# Fitting a nanobody to an HNH endonuclease

The target is an HNH endonuclease, and the site in question poses a problem of mixed chemistry. Acidic and basic side chains lie among aromatic rings and leucines, on a surface built mostly of loops and helices. Covering nonpolar surface generally favors association, but any polar group buried along the way loses its water and needs a new partner. A binder has to balance the two.

Target sequence: MPKLRRLRDDAYNRQDGHCWYCGRLMSPADGIDSSRCTAEHLLPQCEGGKDKRDNVVAACWLCNSRRHRRKVPLSPEAYYIHVRALIAEGRWHVRCWMPDRILS

Starting nanobody sequence: QVQLVESGGGLVQAGGSLRLSCGASGTTSGIRFMGWYRQASGKQRELVASIFSDVTINYADSVKGRFTISRDNAKNTVYLQMNSLKPEDTAVYYCKATKAESGSFYEYWGQGTQVTVSS

Predicted complex (target, then binder):
């Protein structure tokens, strides 16, 4: 996926190394840690989202993985609010995260 | 649309300090990243410092320990405190804001403010 890798790396640079959702500094994409950079489609491909610069952001593996494990999908904006709420509670970057937590 | 207005640039002697401010106005909900870039004459624009919300910060190695970025989310304002200034810090400093809007990713830039550090 050379095009998607280029879009990811471009997004990483435009985001100054910050994850799109949690804001933490991301590590290299070829690593194994939860902070590693991944490509994130704002509008998913199954909903017609394209591999384009304005639709691909960089998110850490943990934020991307947890979004994909949700039974009920959230829009990128709703997911951002969800992530920020859990960060404020000290519950996002924890080892035993519960994916179905409801925003209050 | 977001408008960014920088202030605080000027002339300063080496070893001195300046504080830059950048206020964001317009449709500012959804701004996630704010930060400072600089461009010296004949060089490429480079990241100086960026802040996610008011918490996570990235500094260029050349400014670590001398510059401090902070953000007031209530005022949608980002600050750059520049201490121990050197002639090589001379550049036009640009404010940047990155926003999510209608499922898209947008960048906004200020017009820039000149910082000149004399020997």
């Amino acid at each position: 996926m050379p095009k998607l890798r280029r879009l990811r790396d471009d997004a990483y640079n435009r985001q100054d190394g910050h994850c799109w959702y949690c804001g933490r500094l991301m590590s290299p994409a070829d690593g194994i840690d939860s902070s590693r950079c991944t490509a994130e489609h704002l509008l998913p491909q199954c909903e017609g989202g394209k591999d384009k610069r304005d639709n691909v952001v960089a998110a850490c593996w943990l934020c991307n993985s947890r979004r994909h494990r949700r039974k009920v999908p959230l829009s990128p904006e709703a997911y951002y609010i969800h992530v920020r709420a859990l960060i404020a509670e000290g519950r996002w970057h924890v080892r035993c995260w519960m994916p179905d937590r409801i925003l209050s | 649309q977001v408008q960014l207005v920088e202030s605080g640039g000027g002339l300063v002697q080496a070893g001195g300090s300046l504080r830059l401010s950048c206020g964001a106005s317009g449709t500012t909900s959804g701004i996630r990243f704010m930060g400072w870039y600089r461009q010296a004459s004949g060089k490429q624009r480079e990241l100086v410092a960026s802040i996610f919300s008011d918490v996570t910060i990235n500094y260029a190695d050349s400014v670590k320990g001398r510059f401090t970025i902070s953000r007031d989310n209530a005022k949608n304002t980002v600050y750059l405190q520049m201490n121990s200034l050197k002639p090589e810090d001379t550049a036009v400093y640009y404010c940047k804001a990155t926003k999510a809007e209608s499922g898209s990713f947008y960048e906004y830039w200020g017009q820039g403010t000149q910082v000149t550090v004399s020997s």

All structures and changes in binding described here are computed predictions rather than measurements. Residues are numbered sequentially along each chain, without an antibody numbering scheme. Each design is compared with its parent, the best design so far. Replacements are always in the binder, whose variable loops are called CDR1, CDR2 and CDR3.

## 1. F52I+T56I

In CDR2, Phe52 rests against the target's His18, Cys22, Gly23, Tyr80 and Arg84, while binder Thr56 shares His18 and Gly23. With F52I+T56I, predicted binding goes down sharply, and the starting design remains the parent. No reliable bound arrangement emerges. A branched isoleucine may fit poorly where a flat ring lay, but the two replacements cannot be judged separately.

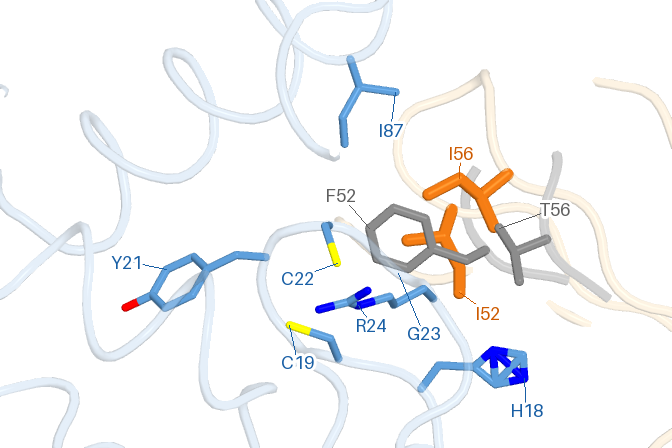
F52I+T56I near target His18, Cys22 and Gly23, with old side chains gray, new ones orange and target residues blue. Each close-up shows one of several predicted models, with close polar atoms joined by dashes; the text goes by what most predictions agree on, which may be fewer bonds.

## 2. F52R

Here F52R alone replaces the ring that touches target His18, Tyr80 and Arg84. Predicted binding is greatly diminished, and the replacement is dropped. Again the complex cannot be modelled with confidence. Plausibly, a long, positive side chain is costly to bury so close to the target's Arg84.

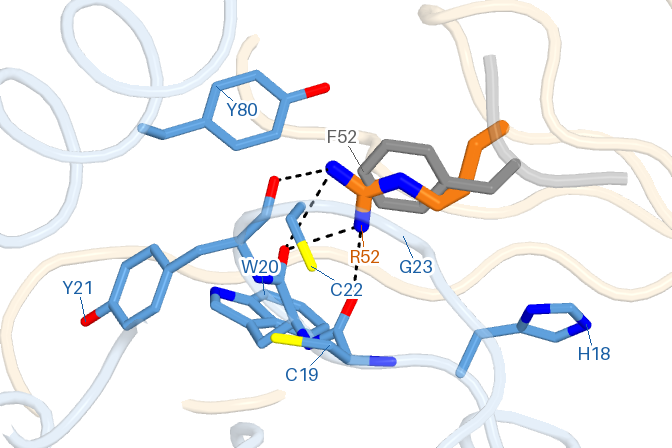
F52R with target His18, Trp20, Gly23 and Tyr80.

## 3. F52S+G103Y

F52S+G103Y removes the same ring from the target's His18 patch and adds one in CDR3, where Gly103 only grazes target Leu42, Asp54 and Asn55. The predicted direction of binding is upward, and this design becomes the parent.

Tyr103 lies against the target's Leu42, Leu43 and Pro76, a nonpolar surface suited to a ring. Ser52 makes little contact, but binder Ser53 gains a hydrogen bond to target Tyr80, binder Asp54 a salt bridge to target Arg84, and binder Thr98 a hydrogen bond to the backbone of target Arg14. The benefit could come from either replacement or both.

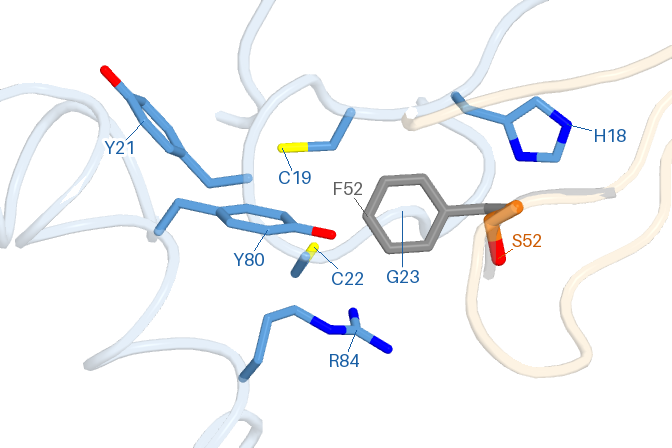
F52S with target His18, Gly23, Tyr80 and Arg84.

## 4. S52W

The parent's Ser52 just brushes target His18 and Gly23. Swapped into the parent, S52W impairs predicted binding and is not kept. Tryptophan reaches the target's His18, Tyr21, Cys22, Gly23, Tyr80 and Arg84, yet the hydrogen bonds from binder Ser53 and Thr98 disappear, and binder Phe105 leaves target Ala11. The bulky indole may win its contacts by displacing other parts of the binder.

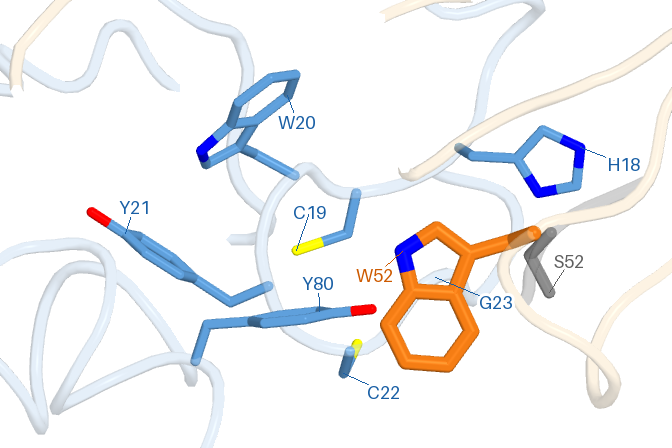
S52W with target His18, Tyr21, Cys22 and Tyr80.

## 5. F33I

F33I alters CDR1, where Phe33 meets target Gln15, His18 and Trp20. Modelled engagement of the target improves, and the replacement is carried forward. Ile33 keeps the contacts with Gln15 and His18, and binder Ser52 settles against target Gly23. However, binder Asp54 loses its salt bridge, and binder Phe105 its contact with target Gln15. A smaller side chain may ease the fit, though the contacts do not clearly explain the gain.

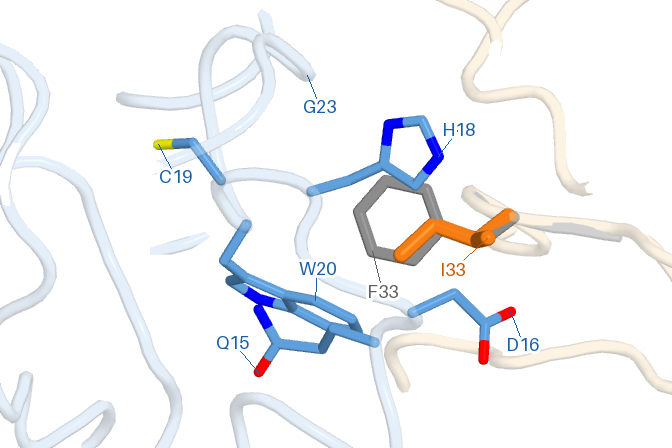
F33I with target Gln15, His18 and Trp20.

## 6. N58D

Asn58 in CDR2 hydrogen bonds to the backbone of target Asp16 and touches target Leu25. The N58D variant is predicted to bind less tightly than the parent and is set aside. Aspartate keeps the leucine contact but loses the hydrogen bond. The likely reason is that a carboxylate cannot donate a hydrogen bond as an amide does, and it also brings negative charge near the target's Asp16.

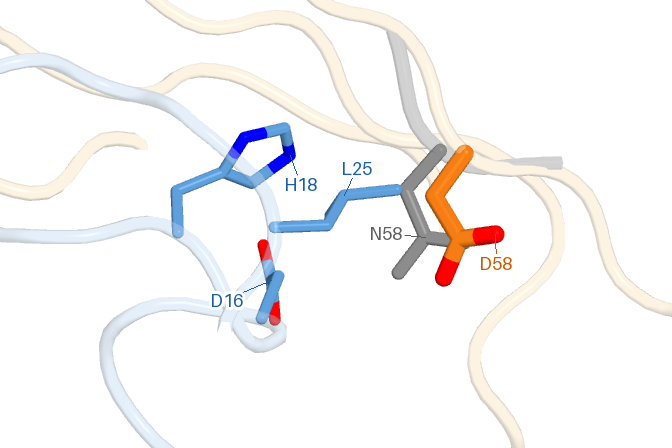
N58D with target Asp16, His18 and Leu25.

## 7. R32W+N58Q

Arg32 in CDR1 lies along target Trp20 and Tyr80 and hydrogen bonds to the Trp20 backbone, while binder Asn58 holds the backbone of target Asp16. With R32W+N58Q, predicted binding goes down steeply, so the parent stands.

Gln58 preserves the asparagine's contacts. Trp32 touches both target rings but lacks the backbone bond. Elsewhere, binder Lys96 gains a bond to the backbone of target Asn13, while binder Ser52 loses its packing against target Gly23 and binder Glu107 its salt bridge to target Arg14. Losing the arginine is a reasonable suspect, although it is not tested alone.

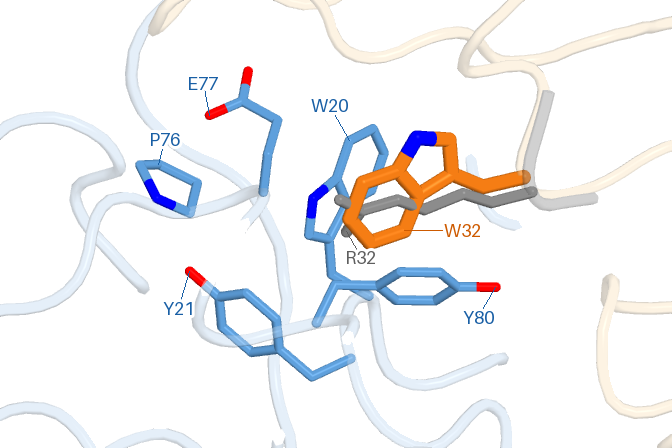
R32W with target Trp20, Tyr21 and Tyr80.

## 8. T56D+Y103K

Here T56D+Y103K is examined. In the parent, Thr56 contacts target His18, Arg24 and Leu25, and Tyr103 covers target Leu42, Leu43 and Pro76. Predicted binding is essentially unaffected, and the parent is retained.

Asp56 gives up target His18 but hydrogen bonds to the backbone of target Leu25. Lys103 scarcely reaches the target, and binder Ser53 loses its hydrogen bond. Gains and losses may cancel, which cautions against treating Tyr103 as indispensable.

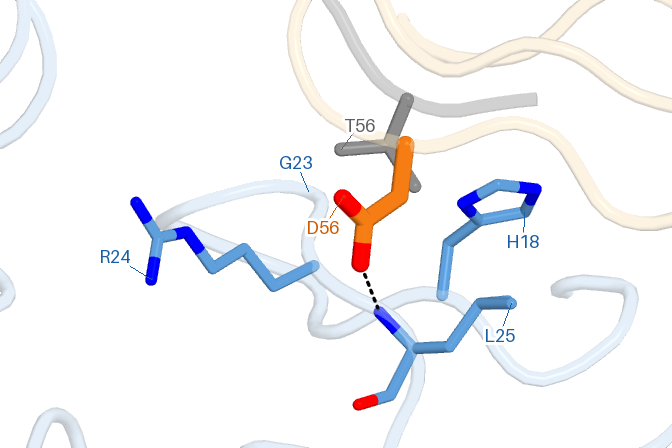
T56D with target His18, Arg24 and Leu25.

## 9. S53D

Ser53 in CDR2 hydrogen bonds to target Tyr80. For S53D, predicted binding shows no clear movement either way, and serine stays. Aspartate also bonds to Tyr80, presumably because either small polar side chain can accept a hydrogen bond from the tyrosine hydroxyl.

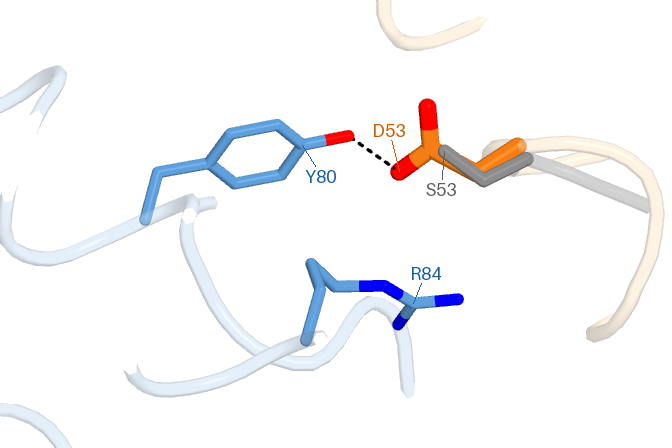
S53D with target Tyr80 and Arg84.

## 10. V55D

Val55, also in CDR2, has no lasting contact with the target. Introduced into the parent, V55D does not appreciably alter computed binding and is not adopted. Aspartate finds no partner either, so its charge probably remains in water at little cost.

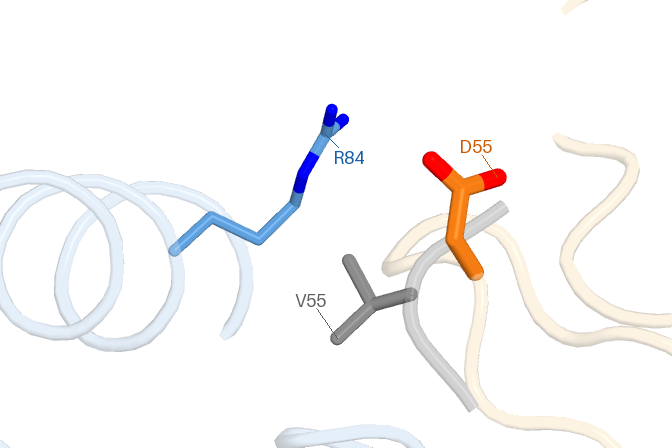
V55D with target Arg84.

## 11. Y106D

Y106D replaces a CDR3 tyrosine that only skims target Arg14. Predicted engagement is comparable to that of the parent, which is kept. Asp106 is just as peripheral and forms no salt bridge. An opposite charge nearby apparently offers little without the geometry to pair.

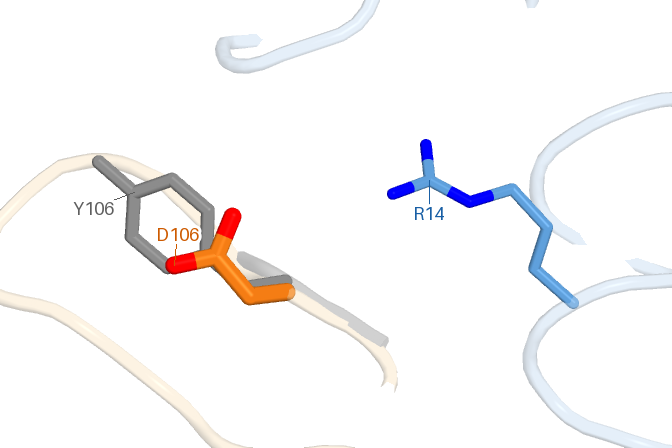
Y106D with target Arg14.

## 12. S52N+S53L

In the current parent, Ser52 touches target His18 and Gly23 and bonds to the Gly23 backbone, while binder Ser53 bonds to target Tyr80. The complex with the S52N+S53L variant is predicted to be less tight, and both serines stay.

Asn52 retains the Gly23 interactions but loses His18. Leu53 has no polar side-chain atom and only brushes target Tyr80 and Arg84. Either loss could contribute, although design 8 gives up the Tyr80 bond without a net penalty.

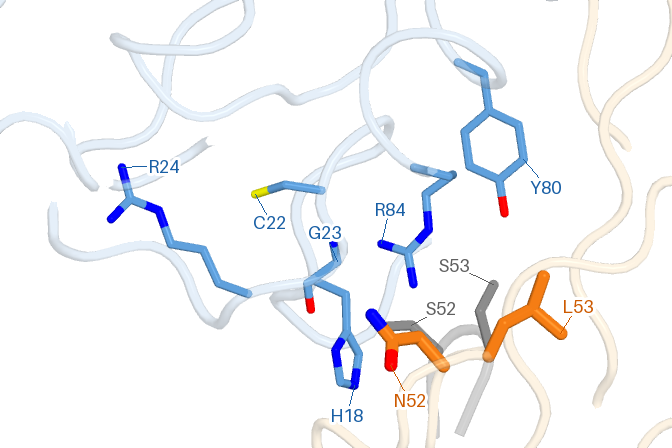
S52N+S53L with target His18, Gly23, Tyr80 and Arg84.

## 13. K99M+E107A

K99M+E107A removes two charges from CDR3. Lys99 lightly touches target Trp20, whereas Glu107 forms salt bridges with target Arg14 and Arg53. Predicted binding goes down by a large margin, and the pair is discarded. Met99 is as marginal as the lysine, but Ala107 loses steady contact altogether. The missing salt bridges are the likelier cause, though an effect of Met99 on the loop cannot be excluded.

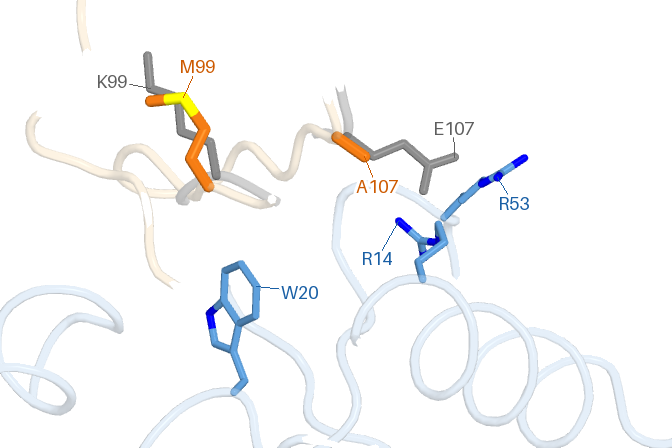
K99M+E107A with target Arg14, Trp20 and Arg53.

## 14. S104A+F105Y

Here S104A+F105Y changes neighbors in CDR3. Ser104 rests on target Asp54. Phe105 sits among target Ala11, Arg14, Trp20, Asp54 and Val57, its backbone hydrogen bonded to that of Asp54. Predicted binding is diminished, and the parent continues.

Tyr105 gains a hydrogen bond to target Arg14 but loses target Ala11 and Asp54, including the backbone bond, and Ala104 makes only faint contact. Accommodating the added hydroxyl may shift the loop, but so might removing the serine's.

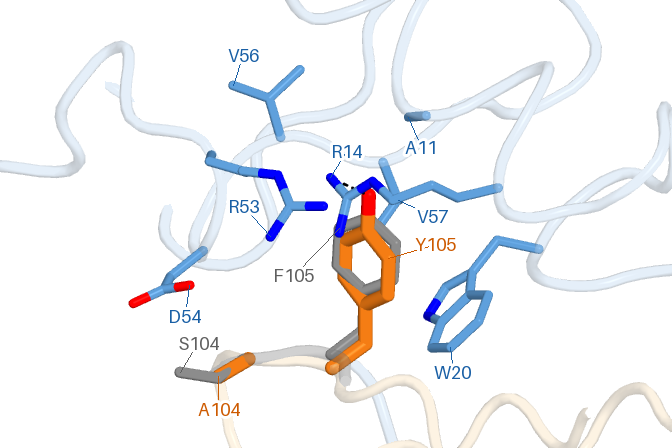
S104A+F105Y with target Ala11, Arg14, Trp20, Asp54 and Val57.

## 15. R32Y+Y103F

R32Y+Y103F replaces the arginine that engages target Trp20 and Tyr80 and trims the hydroxyl from the ring on target Leu42, Leu43 and Pro76. The predicted direction of binding is strongly downward, and neither replacement is kept. The model offers no dependable complex from which to read contacts. Since design 7 also loses Arg32 and fares badly, while design 8 tolerates losing Tyr103, suspicion falls mainly on R32Y.

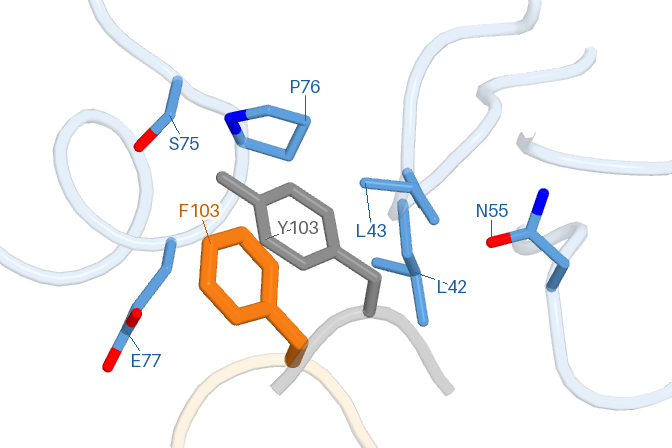
Y103F with target Leu42, Leu43 and Pro76.

## 16. S52F+S104R

Binder Ser52 contacts target His18 and Gly23, and binder Ser104 touches target Asp54. Swapped into the parent, S52F+S104R boosts predicted binding, and both replacements are carried forward.

The restored Phe52 spreads over target His18, Trp20, Cys22, Gly23, Tyr80 and Arg84, while Arg104 forms a salt bridge with target Asp54. Binder Ile33 picks up target Trp20, and binder Phe105 regains target Gln15. In exchange, binder Ser53 and Thr98 lose their hydrogen bonds, and binder Thr56 leaves target Arg24. Broader packing and the new charge pair plausibly outweigh these losses, but their separate shares are unknown.

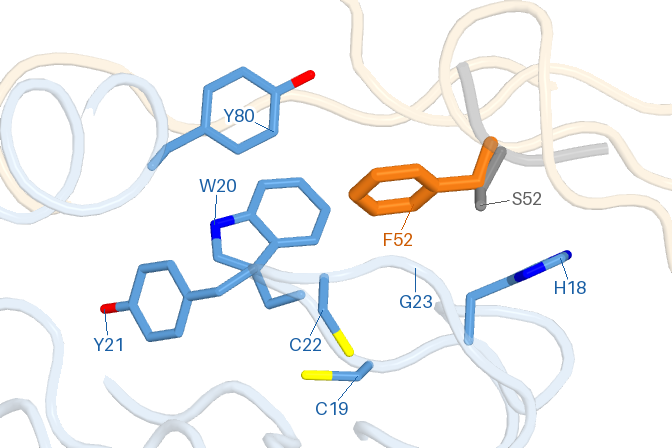
S52F with target His18, Trp20, Cys22, Gly23 and Tyr80.

## 17. K96R+E101D

In CDR3, Lys96 bonds to the backbone of target Arg14 and forms a salt bridge with target Asp16, whereas Glu101 has no persistent partner on the target. With K96R+E101D, predicted engagement is reduced, and the parent stays. Arg96 keeps both interactions and adds packing against Arg14, while Asp101 remains out of contact. The contacts do not explain the decline, but preserving charge evidently does not guarantee an equivalent design.

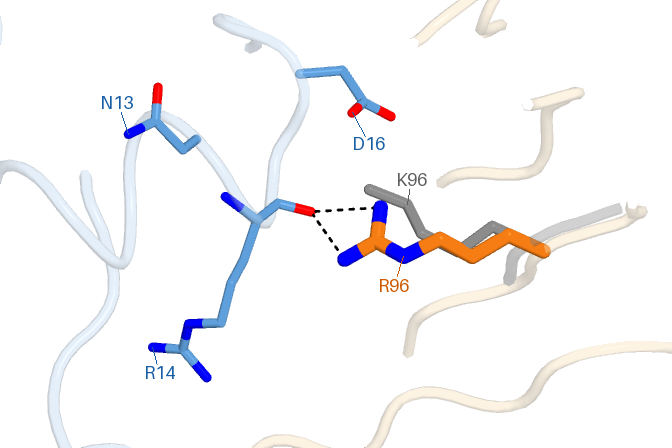
K96R with target Asn13, Arg14 and Asp16.

## What this target wants from a binder

The best design overall is design 16, with a confidently modelled interface and far better predicted binding than the start. It carries F33I+G103Y+S104R, position 52 having returned to phenylalanine.

Final sequence: QVQLVESGGGLVQAGGSLRLSCGASGTTSGIRIMGWYRQASGKQRELVASIFSDVTINYADSVKGRFTISRDNAKNTVYLQMNSLKPEDTAVYYCKATKAESYRFYEYWGQGTQVTVSS

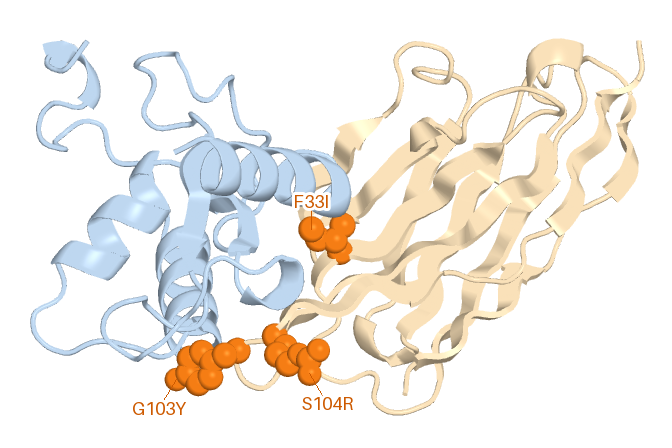
The whole final complex, with the target pale blue, the binder pale orange and side chains that differ from the start as orange spheres.

The predictions favor a binder that supplies polar partners around the target's Asp16. Binder Tyr37 and Lys96 engage that residue, framework Leu47 rests against it, and Ser50 bonds to nearby target His18. Position 58 appears to need a hydrogen bond donor such as asparagine. Arginine seems best kept at 32, where it combines packing with a bond to the backbone of target Trp20.

For packing, the predictions favor isoleucine over phenylalanine at binder position 33, the only gain traced to a single replacement. Paired replacements support phenylalanine at 52 and 105, tyrosine at 103 over the target's leucine and proline patch, and arginine at 104 opposite target Asp54. Serine is also workable at 52, and positions 53, 55 and 106 accept aspartate with little effect.

The predictions disfavor arginine or tryptophan at 52 and aspartate at 58. With less certainty, they also argue against aromatic rings at 32 and against removing Glu107, although its salt bridges are not among the final model's contacts. Throughout, an added contact has to be weighed against what the rest of the interface gives up to make room for it.